# Side-chain swaps in a nanobody against a bacterial protein

The target was a bacterial pyridoxamine 5'-phosphate oxidase N-terminal domain-containing protein.

Target sequence: MAPGWAWIEKELWCATYEATDKVAQLRKVPYAEYCFCNKDGLHVRIAGGCTISSDNADKLRLYEANAGLKDHIDDPALPEYVVIRLKPESIRLMNPPDLAYQNIKPE

Starting nanobody, numbered sequentially along the chain: QVQLVESGGGLVQPRGSLRLSCAASGFIEEYIVVSWYRQAPGKEREMVSTIFIIDDSTNYSDSVKGRFTISRDNAKNTVYLHMNSLKPEDTAVYYCNAFSPDDDPWGQGTQVTVSS

Folding the sequences together gives this model.
Amino acid sequence: MAPGWAWIEKELWCATYEATDKVAQLRKVPYAEYCFCNKDGLHVRIAGGCTISSDNADKLRLYEANAGLKDHIDDPALPEYVVIRLKPESIRLMNPPDLAYQNIKPE
Amino acid sequence: QVQLVESGGGLVQPRGSLRLSCAASGFIEEYIVVSWYRQAPGKEREMVSTIFIIDDSTNYSDSVKGRFTISRDNAKNTVYLHMNSLKPEDTAVYYCNAFSPDDDPWGQGTQVTVSS
């Protein structure tokens, strides 16, 4: 299943947990780059400034937009569940004709 | 799920022009990028051009830069590839792709043949 992402209002929204190294890092430096790979080997790098939202309206909106989240989060109001909202400043497409493919696949 | 349908391919003489269309069954604004790819016989599929939905900025492969132009018409949910100064090495099946983290549909392709 897809990770906990959705494209909402021209932003990349990602479900995560407050008590993670990723969130701690983003609270210090609110900028990230994410890499997505489709089934056909297209690699998309999306980078930009981030905010971390604990707003229940945002959390519910992402929860409804990504059906796979229901397999991992029973209650979208849980305080440990937070949303990273990335506003794209850079979007790059990469064609991985060889071994570089493995270094940019998102987790 | 959005469906993509390419059209506008055909047989053209060298230095000729064609306009390809990629019509979407849904809103293209729900995607991050829309791209044209092509695949010639016996070759791997390669990216030709991309339009970034967030700001309409565009990107081109070196092989087509200055000859091809990507554009879109949101009212028609359609992305275009304007191909000028066509060469025999542009002969390929051209595919439209739209990408988001949730969905990455492809069209069925349209054949472009530039006579040698």

Nothing here was measured: every structure and outcome is a computed prediction.

## 1. F to E at position 52

With the swap of F to E at position 52, the complex was predicted to form far less readily. In the starting design, this CDR2 phenylalanine lay against the target's I91, whereas the glutamate variant could not be placed reliably. A charged carboxylate was probably a poor partner for that hydrophobic strand residue. The starting design remained the incumbent.

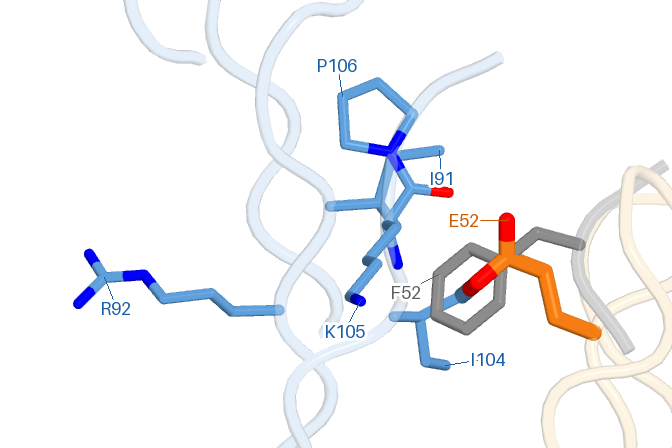
F to E at position 52 near target I91 and I104, with the old side chain gray, the new one orange and target residues blue. The close-ups each come from a single predicted structure, whose polar contacts are dashed; only those that persist from model to model count as bonds in the text.

## 2. E to S at position 29

Set against the incumbent, the variant with E to S at position 29 was predicted to bind less well. E29, in CDR1, had made no consistent contact with the target, yet the serine variant had no dependable pose. The contacts did not explain the loss, and the glutamate stayed.

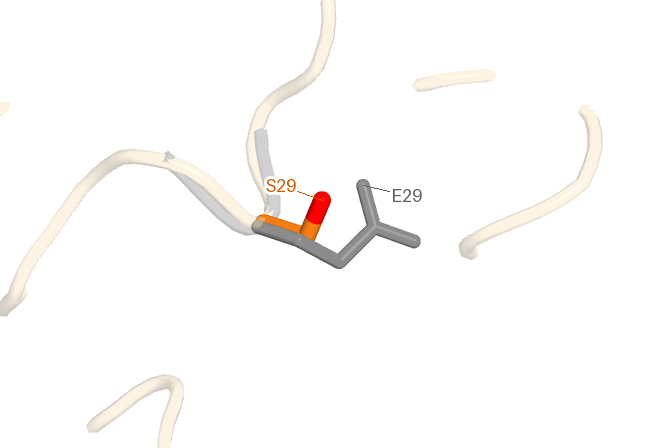
E to S at position 29, overlaid on the earlier pose, with no target residue near enough to draw.

## 3. F to I at position 99, P to A at position 101, D to K at position 104

Together, F to I at position 99, P to A at position 101 and D to K at position 104 reduced predicted binding. In CDR3, F99 had rested on target F36, L42 and V44, P101 had met target W5, L12 and F36, and D104 had hydrogen-bonded to target N38. The variant found no convincing pose. It trimmed nonpolar side chains and reversed a charge at once, so no single swap could be blamed, and none was kept.

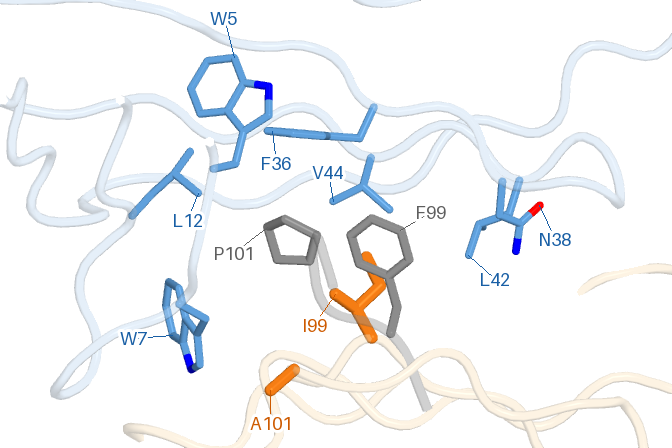
F to I at position 99 and P to A at position 101, overlaid on the earlier pose near target W5, L12, F36 and V44.

## 4. F to L at position 99

As for F to L at position 99, predicted binding improved. The pose shifted, and the leucine lay against target F36, C37 and N38, where the phenylalanine had touched F36, L42 and V44. CDR1 gained from the move: Y31 made a backbone hydrogen bond to target W7, and I32 reached target W5 and F36. Binder M47 left target L93, and binder W106 lost its hydrogen bond to target D40.

The smaller, still hydrophobic side chain may have let the nanobody settle more comfortably on the strands. This variant became the incumbent.

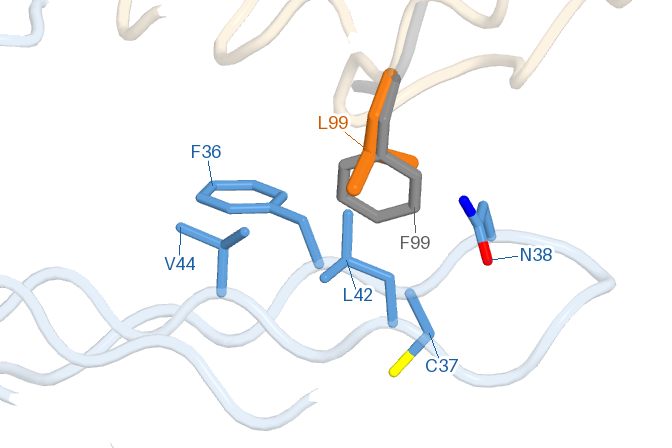
F to L at position 99 beside target F36, C37 and N38, with the old binder overlaid on the new pose.

## 5. L to Y at position 99

With L to Y at position 99, the modelled grip on the target was far weaker. The leucine's fit against target F36, C37 and N38 gave way to an uncertain pose. Phenylalanine had already done less well than leucine here, and tyrosine added a hydroxyl to that ring, so bulk and polarity may both have counted against it. L99 was retained.

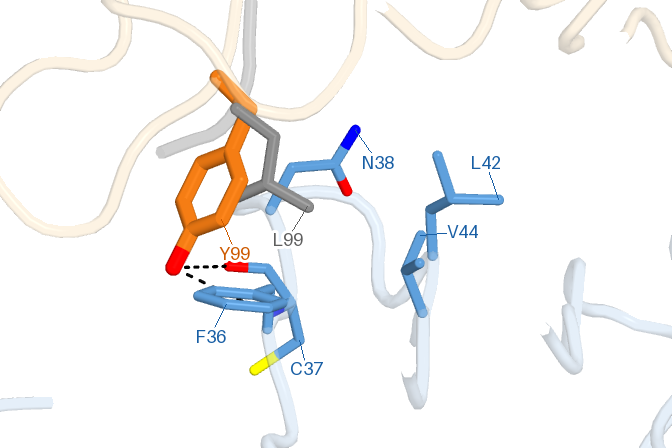
L to Y at position 99 near target F36, C37, N38 and V44.

## 6. I to Y at position 32, V to H at position 33, D to R at position 102

When I to Y at position 32, V to H at position 33 and D to R at position 102 were combined, the complex was expected to form much less readily. Binder I32 had nestled against target W5, W7 and F36, V33 had touched target V44, and D102 had only grazed target W5. No reliable pose emerged. Larger, more polar groups in CDR1 could have crowded the hydrophobic surface, but their effect could not be separated from the charge reversal in CDR3. The incumbent stood.

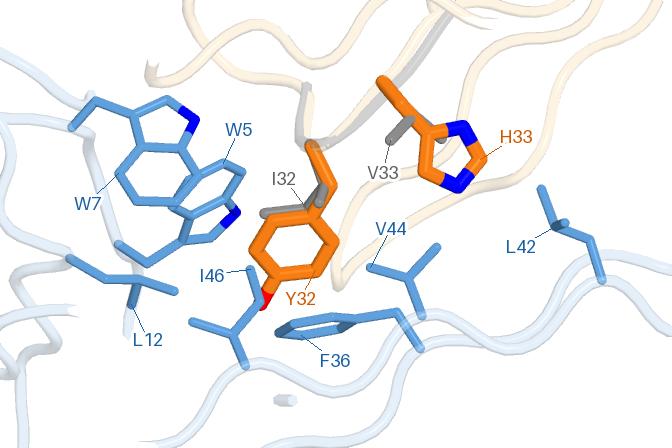
I to Y at position 32 and V to H at position 33, overlaid on the earlier pose near target W5, W7, F36 and V44.

## 7. D to E at position 102

The variant with D to E at position 102 was essentially indistinguishable from the incumbent in predicted binding. The aspartate had brushed target W5, and the longer glutamate brushed P3, W5 and N66. The same charge with more reach produced no firm contact, and the swap was not adopted here.

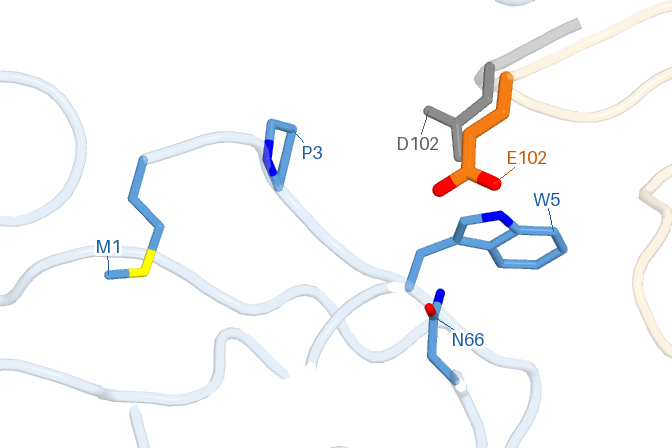
D to E at position 102 near target P3, W5 and N66.

## 8. I to L at position 32

In this binder, I to L at position 32 lowered predicted binding. Both isomers touched target W5, W7 and F36, so a change of partners was not the explanation. Isoleucine branches closer to the backbone, and that shape may have fitted the aromatic cluster better. I32 stayed.

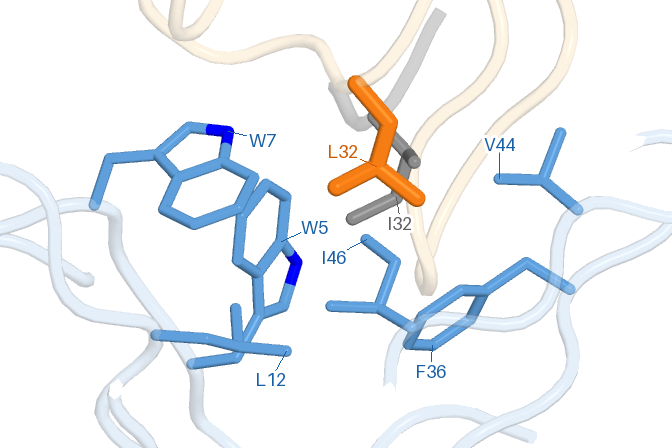
I to L at position 32 among target W5, W7 and F36.

## 9. I to M at position 32

Predicted binding suffered with I to M at position 32. Methionine kept the contacts with target W5, W7 and F36 and extended to I46, while binder T50 lost touch with target L93. Reaching further brought no benefit. Taken with the leucine result, this suggested that the site preferred isoleucine's compact, beta-branched shape, and the incumbent was unchanged.

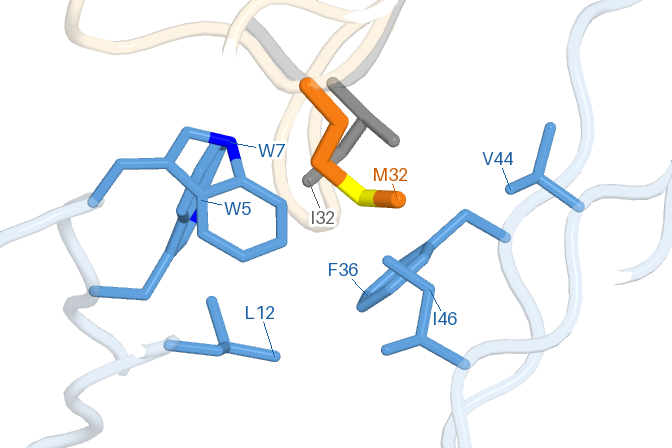
I to M at position 32 among target W5, W7, F36 and I46.

## 10. F to L at position 52

With F to L at position 52, the nanobody was predicted to hold the target about as well as before. The phenylalanine had spanned target V44, I91, L93 and I104. Leucine kept only I91 and I104, and binder T50 came away from target L93. An aromatic ring was apparently dispensable provided the side chain stayed nonpolar, but without a gain F52 remained.

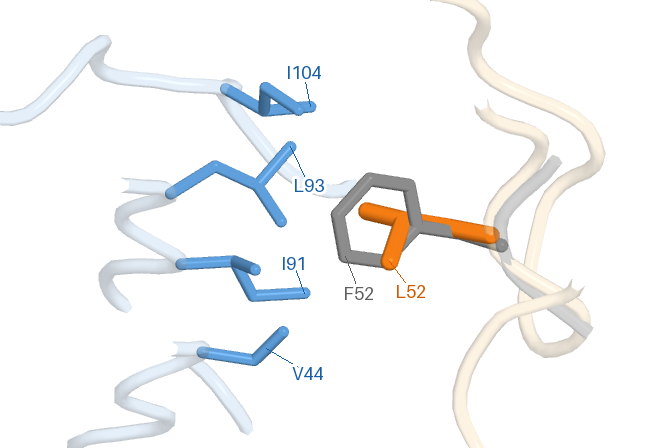
F to L at position 52 near target V44, I91, L93 and I104.

## 11. F to Y at position 52

On swapping F to Y at position 52, the complex was predicted to form far less readily. Tyrosine still lay on target I91, L93 and I104 but no longer on V44. Binder L99 picked up V44, and binder I32 lost target W5.

The added hydroxyl gained no hydrogen bond to the target, and may have been costly to bury. Leucine had been tolerated here and glutamate had not, which also pointed to a dislike of polar groups. The swap was dropped.

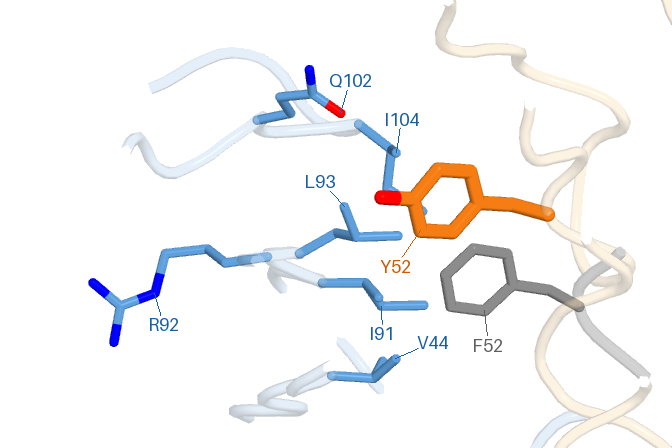
F to Y at position 52 near target V44, I91, L93 and I104.

## 12. I to L at position 28, I to G at position 53, D to E at position 102

The variant combining I to L at position 28, I to G at position 53 and D to E at position 102 surpassed the incumbent in predicted binding. Position 28, in CDR1, had no lasting target contact before or after. In CDR2, G53 just reached target K10, where the isoleucine had had no regular partner. E102 went beyond the aspartate's glancing touch, lying against target W5 and N66 and hydrogen-bonding to N66 and the W5 backbone.

Elsewhere, binder I54, N59 and L99 gained target I91, L93 and V44, respectively. In CDR1, Y31 lost its backbone hydrogen bond to target W7, I32 left target W5, and V33 left target V44.

Glycine may have let CDR2 relax toward the target. However, E102 alone had been neutral and the other swaps were never tried singly, so the credit belonged to the combination, which became the incumbent.

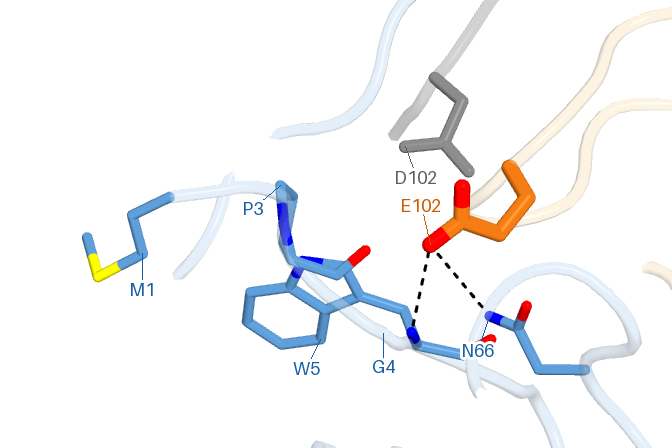
D to E at position 102 beside target P3, G4, W5 and N66.

## 13. D to G at position 104

Here, D to G at position 104 sharply reduced predicted binding. The aspartate had rested on target N38 and hydrogen-bonded to the backbone of target K39, and without it the pose was unresolved. Glycine probably removed a polar anchor and may also have loosened CDR3. D104 was kept.

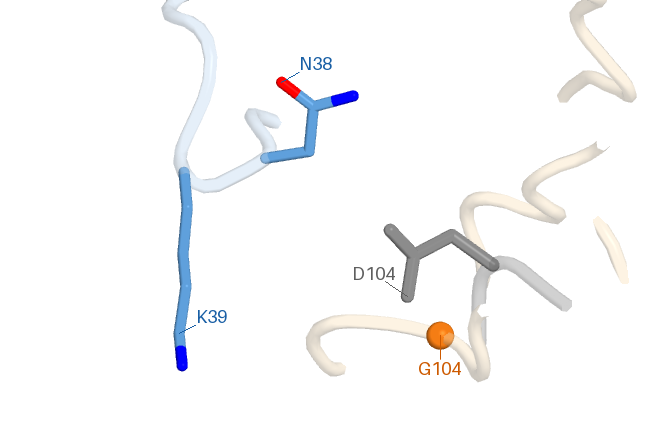
D to G at position 104 beside target N38 and K39.

## 14. Y to K at position 31

Turning to Y to K at position 31, predicted binding suffered badly. The tyrosine had only skimmed target W7, and the lysine made a backbone hydrogen bond to it. But binder I54 lost both its backbone hydrogen bond to target K10 and its contact with I91, binder L99 left target V44, and binder R45 came near the like-charged target K39. The cost seemed to lie across the interface, as though Y31 had helped set the pose. It stayed in place.

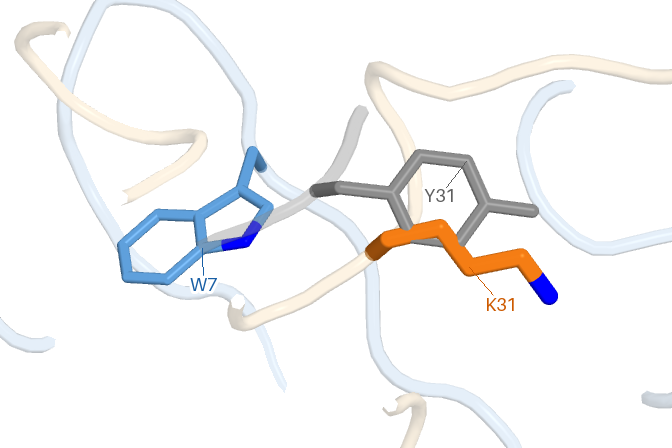
Y to K at position 31 beside target W7.

## 15. P to S at position 101

With P to S at position 101, the predicted hold on the target was much poorer. Proline had fitted against target W5, A6, W7, L12 and F36. Serine kept only W5 and F36, though it hydrogen-bonded to W5. Binder V33 and T50 regained target V44 and L93, but binder I54 lost its K10 hydrogen bond and I91 contact, and L99 lost V44. The new bond probably could not replace a rigid, nonpolar ring in this aromatic cluster, and P101 was retained.

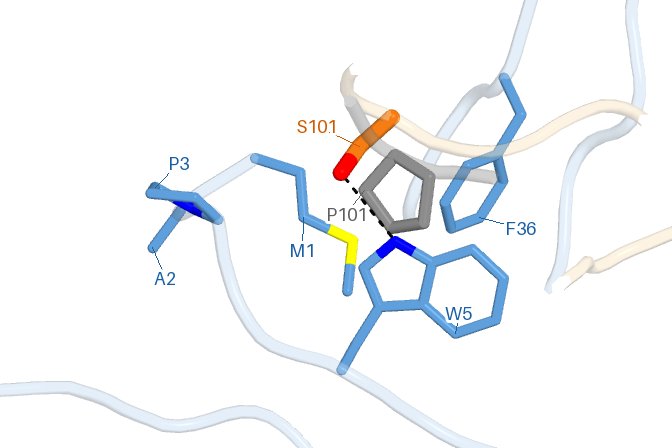
P to S at position 101 near target W5 and F36, with the old binder overlaid on the new pose.

## 16. N to L at position 59

With the swap of N to L at position 59, the complex was predicted to form more readily. The CDR2 asparagine had lain against target L93. Leucine kept that contact and added target Q102, although binder F52 slipped off target V44. A hydrocarbon side chain presumably suited L93 better than a similarly sized amide. This variant became the incumbent.

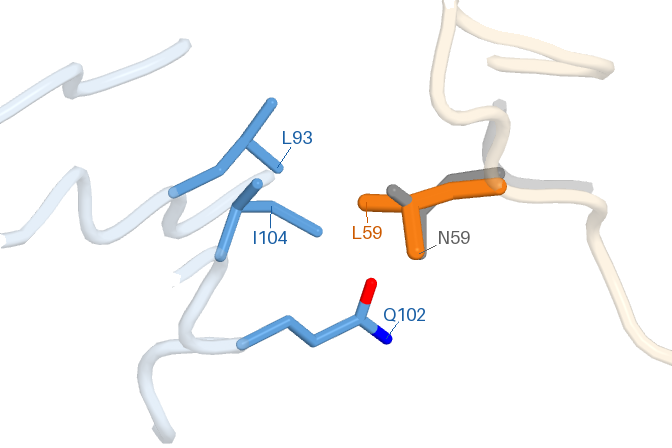
N to L at position 59 near target L93, Q102 and I104.

## The final design and the target's preferences

The best design carried L28, G53, L59, L99 and E102. It was predicted to bind far better than the start, with a confidently modelled interface.

Final sequence: QVQLVESGGGLVQPRGSLRLSCAASGFLEEYIVVSWYRQAPGKEREMVSTIFGIDDSTLYSDSVKGRFTISRDNAKNTVYLHMNSLKPEDTAVYYCNALSPEDDPWGQGTQVTVSS

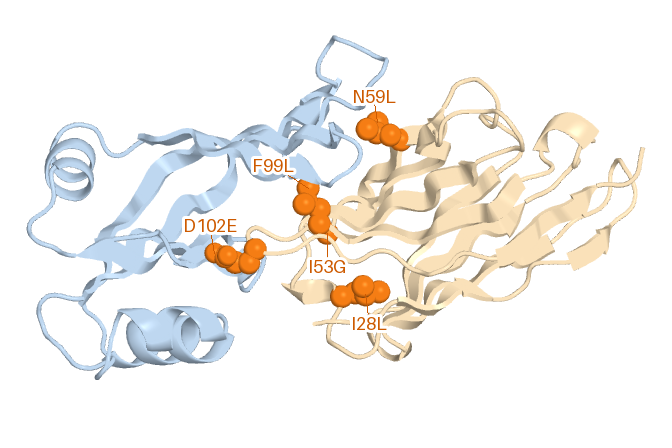
The final complex, with the target pale blue, the binder pale orange and the side chains that differ from the start as orange spheres.

The predictions favored well-fitted nonpolar side chains on the target's strands. Around target W5, W7, F36 and V44, that meant binder I32, L99 and P101. Across target I91, L93 and I104, it meant phenylalanine or leucine at binder position 52, flanked by I54 and L59.

Polar contacts bordered this surface. In the final model, binder D104 paired with target K39, framework R45 formed a salt bridge with target D40, and binder Y37 and N97 hydrogen-bonded to target N38. Binder E102 bonded to target W5 and N66, though it helped, if at all, only alongside L28 and G53.

The predictions argued against polar groups at binder position 52, aromatic bulk at 99, leucine or methionine at 32, and giving up P101 or D104. They also favored keeping E29 and Y31, despite how little either touched the target.